A binder for this bacterial ricin B lectin domain-containing protein faces a site made largely of loops, where aromatic and aliphatic side chains lie among charged ones. It must bury greasy surface without stranding a charge. Structures and binding outcomes here are all computed, not measured.

Target: MRHAVIFVGVLTLLTSTARAENVFLKAFYPLDEPRFLCVDIPGHKSRVNTSRPLVVHTCKEGIWHKDEIFDSIPLKSGHLKMPEFNLCVEAKSARDASELVLKTCEQSPLQLWSYQNYRLALKSDPQKCITIGPEPSRLTRGGRRLASKHMARSLSLANCKETLLTRQLWRFEVPQNRSGAIMPFKD

Starting 68-residue minibinder: MSKSMAEALLVIVPIEEKRETITPEERKKLVKILKKLAKSPEVASDPFARYMIKKSLKILKEVKKRQQ

The predicted pose of the binder on its target:
Amino acid sequence: MRHAVIFVGVLTLLTSTARAENVFLKAFYPLDEPRFLCVDIPGHKSRVNTSRPLVVHTCKEGIWHKDEIFDSIPLKSGHLKMPEFNLCVEAKSARDASELVLKTCEQSPLQLWSYQNYRLALKSDPQKCITIGPEPSRLTRGGRRLASKHMARSLSLANCKETLLTRQLWRFEVPQNRSGAIMPFKD
Amino acid sequence: MSKSMAEALLVIVPIEEKRETITPEERKKLVKILKKLAKSPEVASDPFARYMIKKSLKILKEVKKRQQ
């Protein structure tokens, strides 16, 4: 009976799904925010609105940050999943300037991403990269009211270009769990 | 953005993550590339790029010690 070998394989699969890796999707280059920018769904705690387009926002180090957290494991199959909401990043279209939104996770060409050379591109259109907007960052509504002075700017698709690398390089980083971002290049 | 700045960003990103697998030949080439890029006007005037090149060169010095 060769069926016993199959059961060992299934048990191994179950152990591999036990641990999520909760990470920021963090811009490598700081632009005008020395605390760095992270992919974010607008809002905070109960005020998060998953119907709004994704943006980049000051990385929420040392505070509630579940609106900036991704599970790195689904990326192996191409999904950028936010576990707090059980939703995946979807481009509204494959066109330049397309907004990014959260949608129910599915096998859509607009939800499948490739992480290569520190850039995130559509698998179905590898010349379309997740890109931080060219405009200056601006204080969020919360940043205008609070001492933290958090900033945000737009996020969209654009052609992958060397001239855009300061807005197209990404790292998956475990939050450092400290108040305020460490700004190493200011020391 | 200059070609030197783009090259600098592409070089400095992977060094921390791949430091355990850098060969002696790769290390010597990376040191030369980083020192050349640090002299480019756009790179030299960018505080983040300057910091990251310094950090990368320090990492490569530690790699050199491990390889000896």
């Amino acid at each position: 009976m060769r069926h016993a070998v199959i059961f060992v394989g299934v048990l191994t699969l179950l152990t591999s799904t036990a641990r999520a890796e909760n990470v920021f999707l963090k811009a490598f280059y700081p632009l005008d925010e020395p605390r760095f920018l992270c992919v974010d769904i607008p809002g905070h705690k109960s005020r998060v609105n998953t119907s709004r387009p994704l943006v980049v926002h000051t990385c929420k180090e040392g505070i509630w940050h579940k609106d900036e957290i991704f599970d790195s494991i689904p990326l192996k199959s191409g999904h950028l999943k936010m576990p707090e909401f059980n939703l995946c990043v979807e481009a509204k279209s494959a066109r330049d300037a397309s907004e990014l939104v959260l949608k129910t996770c599915e096998q859509s060409p607009l939800q499948l991403w490739s992480y290569q050379n520190y850039r995130l591109a559509l698998k179905s259109d590898p010349q379309k990269c997740i890109t931080i907007g060219p405009e200056p960052s601006r204080l969020t509504r919360g940043g205008r009211r609070l001492a933290s002075k958090h900033m945000a700017r737009s996020l969209s698709l654009a052609n992958c270009k060397e001239t855009l690398l300061t807005r197209q390089l990404w790292r998956f980083e475990v939050p450092q769990n400290r108040s305020g971002a460490i700004m190493p290049f200011k020391d | 953005m200059s070609k030197s700045m783009a090259e600098a960003l592409l070089v400095i990103v992977p060094i921390e993550e791949k430091r355990e697998t850098i060969t002696p030949e790769e290390r010597k080439k990376l040191v030369k590339i980083l020192k050349k890029l640090a002299k480019s006007p756009e790179v030299a005037s960018d505080p983040f790029a300057r910091y990251m090149i310094k950090k990368s060169l320090k990492i490569l010095k530690e790699v050199k010690k491990r390889q000896q």

Substitutions are always in the binder. Each design is compared with the baseline, the best design so far.

## Design 1

In helix 4, P47 touches target F185, F48 contacts target F28, Y29, P30, F36 and F185, and Y51 covers target P184 and F185. Does P47->A/F48->Y/Y51->A gain or lose affinity?

Result: It loses a great deal of predicted affinity. Y48 hydrogen-bonds to the target's F28 backbone, but the alanines cover less, and binder I12 and M52 leave F28. Lost packing probably outweighs the new bond.

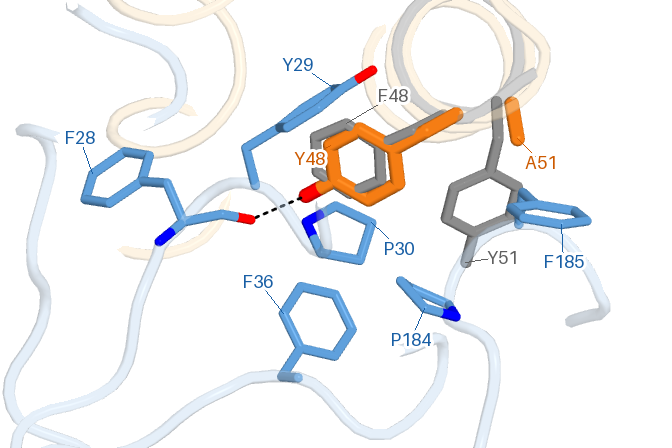
F48->Y and Y51->A near target F28, P184 and F185, with old side chains gray, new ones orange and target residues blue. Dashes in these pictures mark polar contacts in a single prediction; only those that persist from model to model count as bonds in the text.

## Design 2

I12, in helix 1, shares target F28 with F48. Is I12->V/F48->L a good idea?

Result: A bad one; predicted binding drops sharply. No reliable pose emerges. Both side chains shrink, plausibly underfilling the aromatic patch.

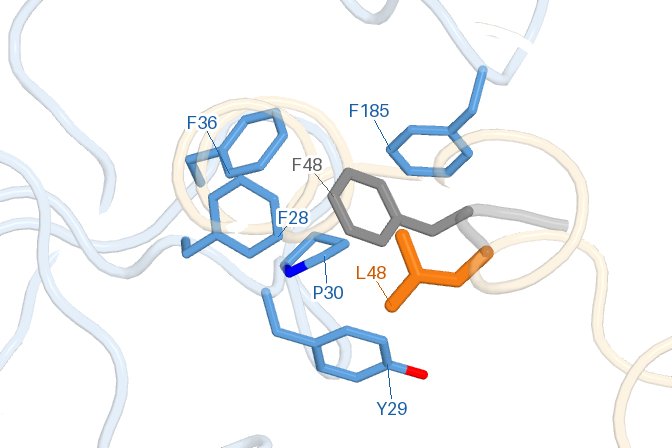
F48->L laid onto the baseline pose, near target F28, Y29 and F36.

## Design 3

V13, in helix 1, rests against target F28 and Y118, while Y51 covers target P184 and F185. Does V13->Q/Y51->K cost affinity?

Result: Yes, predicted affinity falls steeply. The binder's placement is uncertain, but an amide and a charge may suit these nonpolar surfaces poorly.

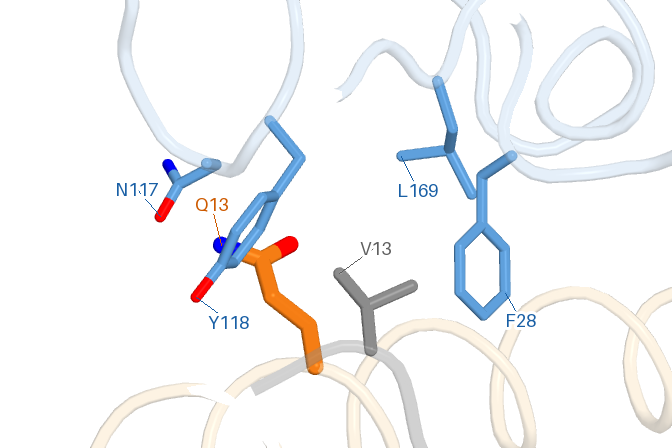
V13->Q laid onto the baseline pose, near target F28 and Y118.

## Design 4

Loop residue D46 hydrogen-bonds to target Y29, and V13 touches target F28 and Y118. What is the verdict on V13->F/D46->M?

Result: Unfavorable, with much weaker predicted binding and no dependable pose. Methionine cannot replace the carboxylate's hydrogen bond, and phenylalanine may crowd position 13.

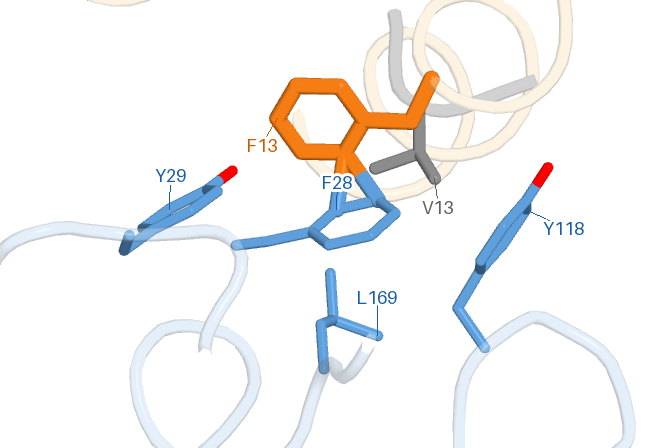
V13->F near target F28, Y29 and Y118.

## Design 5

M1 lies on target T163, L165 and T166, L9 in helix 1 on target L169, and V13 on target F28 and Y118. What happens to binding with M1->T/L9->Q/V13->D?

Result: It likely goes far down. The binder docks differently, and none of the new residues holds a contact, probably because three greasy anchors turn polar together.

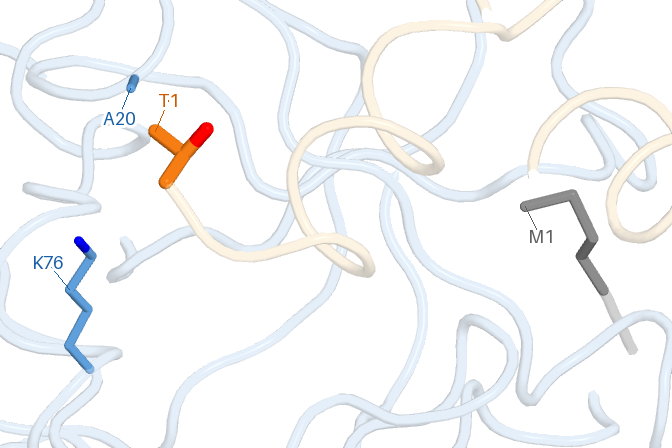
M1->T, with the old binder laid onto the new pose, near target A20 and K76.

## Design 6

L9 meets target L169, and Y51 meets target P184 and F185. Does L9->V/Y51->S raise or lower affinity?

Result: It greatly lowers predicted affinity. V9 still reaches L169, but S51 loses touch and the pose shifts, breaking binder E17's salt bridge to target R171 and binder F48's contact with F185. The missing ring may have steadied the whole interface.

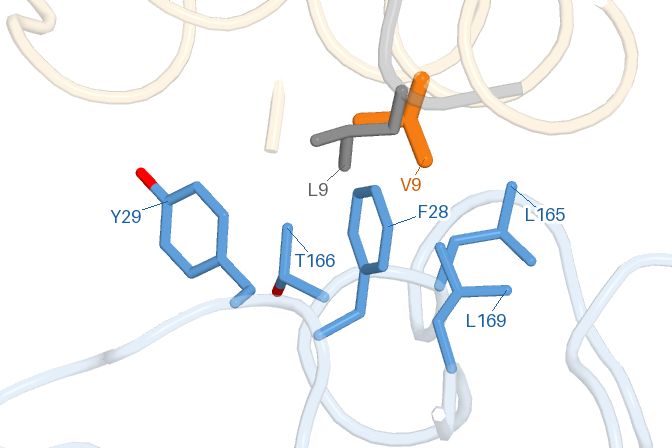
L9->V near target L165, T166 and L169.

## Design 7

L9, D46 and Y51 contact target L169, Y29 and P184/F185, respectively. Good idea or bad: L9->I/D46->A/Y51->N?

Result: Bad; computed binding is far weaker. The docking is unresolved, though giving up both a hydrogen bond and a ring could explain the drop.

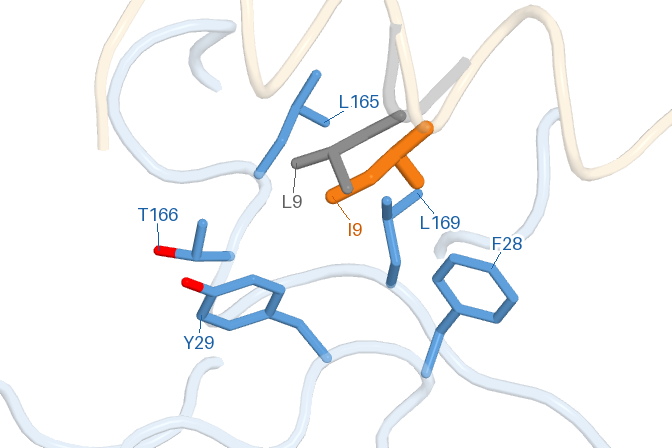
L9->I laid onto the baseline pose, near target L165 and L169.

## Design 8

E16, in helix 1, only grazes target R171, whereas Y51 packs against target P184 and F185. Do we lose affinity with E16->D/Y51->A?

Result: Yes, heavily, in the prediction. The pose shifts, neither new residue holds a contact, and binder F48 again leaves F185. Since E16 touches so little, removing the tyrosine is the likelier cause.

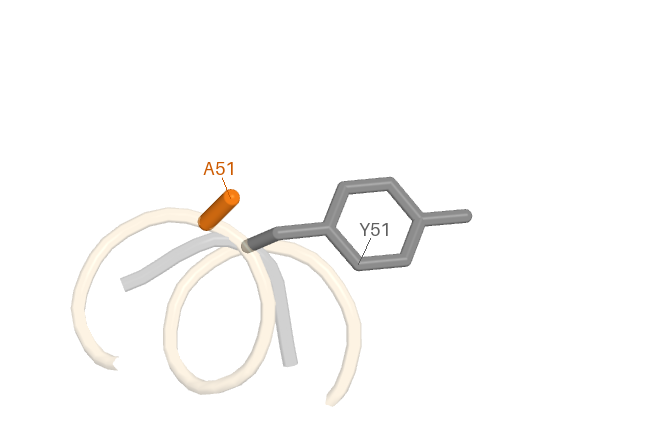
Y51->A, with the old binder laid onto the new pose and no target residue close enough to draw.

## Design 9

L9 touches target L169, while F48 and Y51 share target F185. How does L9->Y/F48->V/Y51->H fare?

Result: Unfavorably, with far weaker modelled binding. No trustworthy pose appears. Valine probably cannot span the surface that F48 covers, though the other substitutions may contribute.

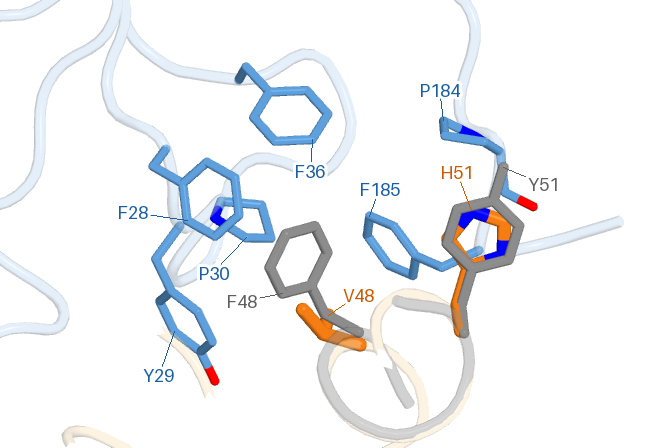
F48->V and Y51->H laid onto the baseline pose, near target F28, P184 and F185.

## Design 10

V13 and helix 4's M52 both touch target F28, and P47 touches target F185. Where does binding go with V13->W/P47->V/M52->I?

Result: It likely plunges. The binder finds no clear placement. Tryptophan's bulk and isoleucine's branching could both disturb packing around F28.

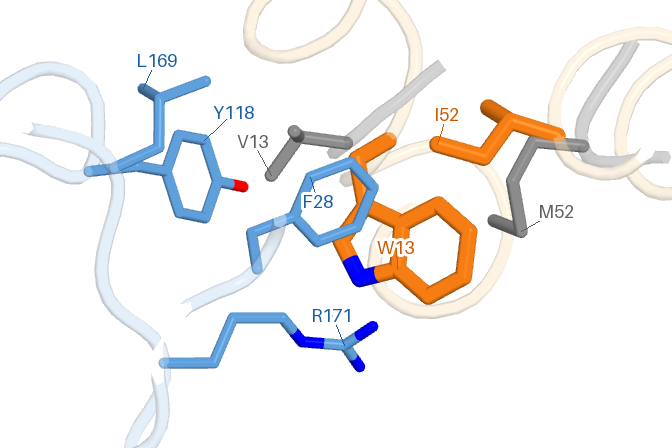
V13->W and M52->I laid onto the baseline pose, near target F28 and Y118.

## Design 11

M1 lies along target T163, L165 and T166, and F48 sits among the target's aromatic rings. Does M1->Q/F48->Q gain affinity or lose it?

Result: It loses predicted affinity. The binder adopts another pose, with neither glutamine in steady contact. Amides presumably gain less from burial than the side chains they replace.

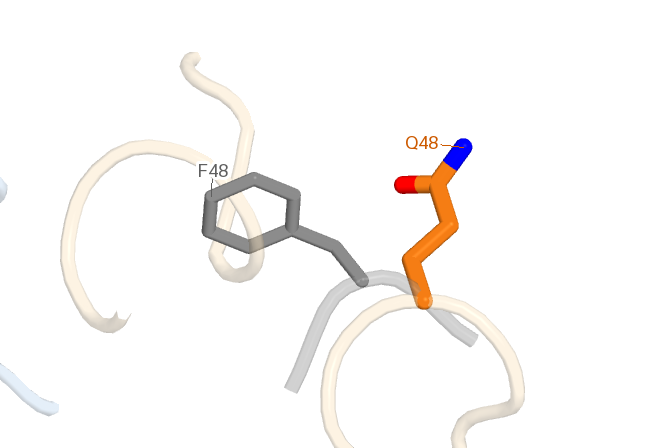
F48->Q, with the old binder laid onto the new pose and no target residue within drawing range.

## Design 12

V13 touches target F28 and Y118, and a helical turn away E17 pairs with target R171. Is V13->Y/E17->N a good idea?

Result: No, expected binding drops a long way, and the pose is uncertain. Asparagine cannot form the salt bridge, and a ring may be too large at 13.

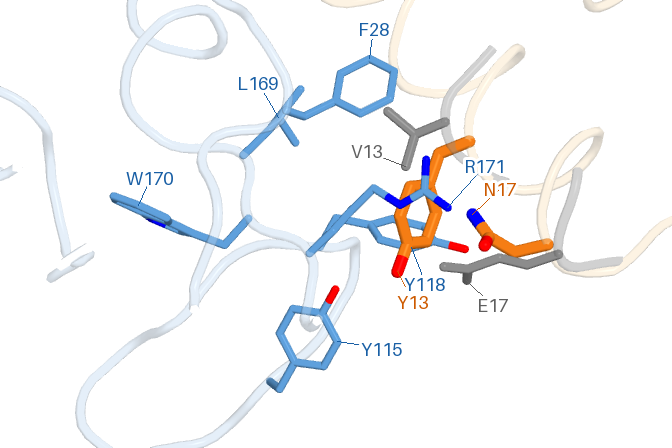
V13->Y and E17->N laid onto the baseline pose, near target F28, Y118 and R171.

## Design 13

L9 rests on target L169, and Y51 on target P184 and F185. Is affinity lost with L9->P/Y51->F?

Result: Yes, predicted affinity falls. In a different pose, P9 just brushes target I182 and F51 has no lasting contact. Proline may distort helix 1, so this says little about the tyrosine's hydroxyl.

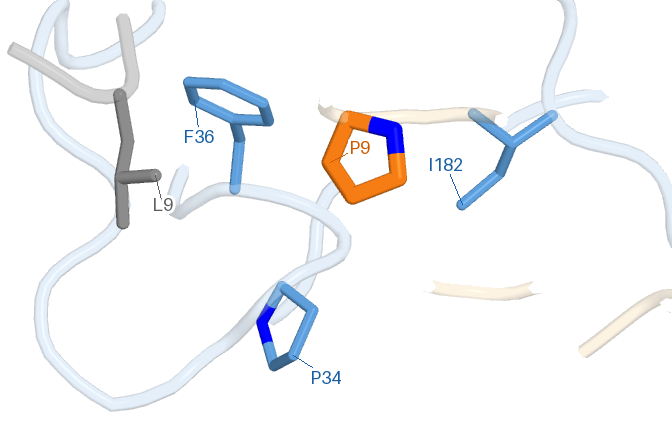
L9->P, with the old binder laid onto the new pose, near target P34, F36 and I182.

## Design 14

L9 contacts target L169, while F48 and Y51 flank target F185. What is the verdict on L9->F/F48->Y/Y51->M?

Result: Unfavorable, with much weaker computed binding. With no settled pose, contacts cannot explain it, but hydrophobicity alone seems insufficient.

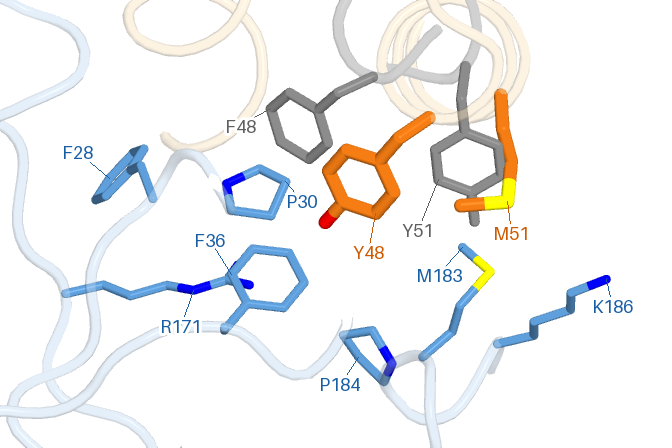
F48->Y and Y51->M near target F28, F36 and P184.

## Design 15

In helix 1, A6 grazes target E162 and L165, L10 touches target L165, and V13 meets target F28 and Y118. What happens to binding with A6->I/L10->K/V13->L?

Result: It likely goes up, and this becomes the baseline. I6 packs against E162 and T163 of the target. K10 keeps the L165 contact and forms a salt bridge with E162. L13 retains both aromatic partners and also reaches target L169 and R171, suggesting that a longer aliphatic chain fits where rings and polar groups may not. The three substitutions share the credit.

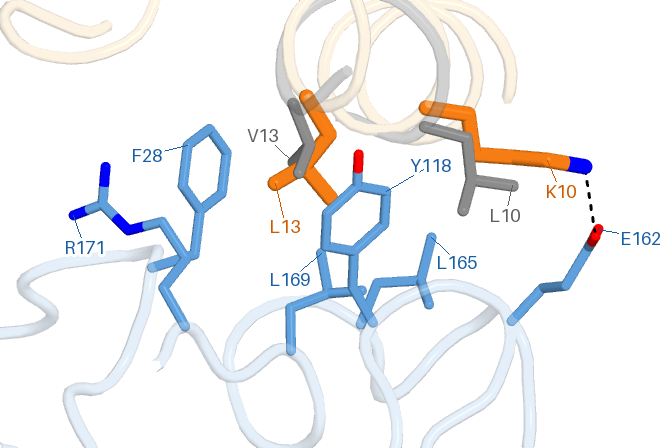
V13->L and L10->K near target F28, Y118, E162 and L169.

## Design 16

Neither loop residue E20 nor helix 4's A49 steadily touches the target. Does E20->D/A49->L gain or lose affinity?

Result: It gains predicted affinity, and both substitutions are kept. Neither new residue makes a steady contact, although binder L9 regains its packing against target L169. The effect may be indirect; the contacts do not establish a cause.

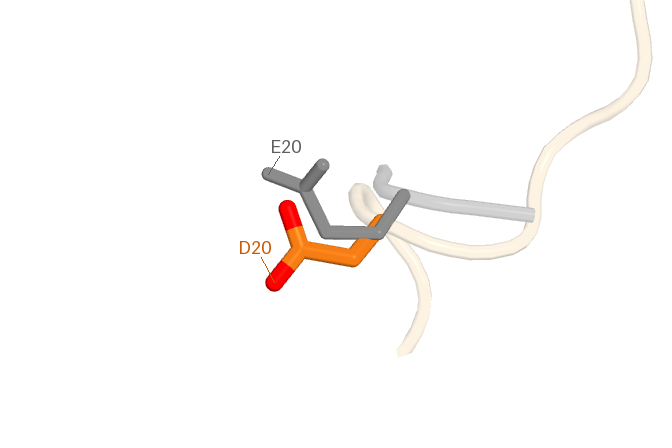
E20->D, with no target residue close enough to draw.

## What the target wants

The best design overall is design 16, carrying A6->I/L10->K/V13->L/E20->D/A49->L. Its modelled interface is confident, and its predicted binding is far better than the starting design's.

Final sequence: MSKSMIEALKVILPIEEKRDTITPEERKKLVKILKKLAKSPEVASDPFLRYMIKKSLKILKEVKKRQQ

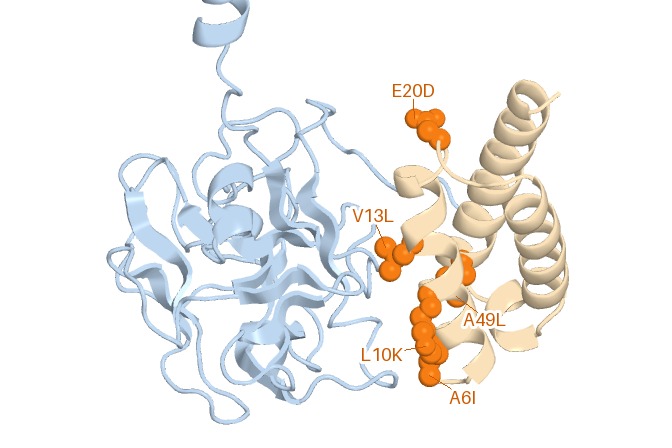
The final complex, with the target pale blue, the binder pale orange and side chains that differ from the start as orange spheres.

The predictions favor a nonpolar core around target F28 and F185. Binder F48 spans both, supported by P47, Y51 and M52. From helix 1, L9 and L13 cover target F28 and L169, with L13 and P14 against target Y118. Binder M1 and I6 add packing along the target loop from E162 to T166.

Around this core, the predictions favor matched polar partners: binder K10 and R50 form salt bridges with target E162 and D187, while binder D46 and E17 hydrogen-bond to target Y29 and Y118.

They disfavor aromatic or polar residues at 13, and every design replacing L9, F48 or Y51 is predicted to bind more weakly. Because substitutions always come in groups, these preferences are inferences. The pattern favors keeping both helix 4 rings, extending aliphatic reach on helix 1 and pairing charges at the edge.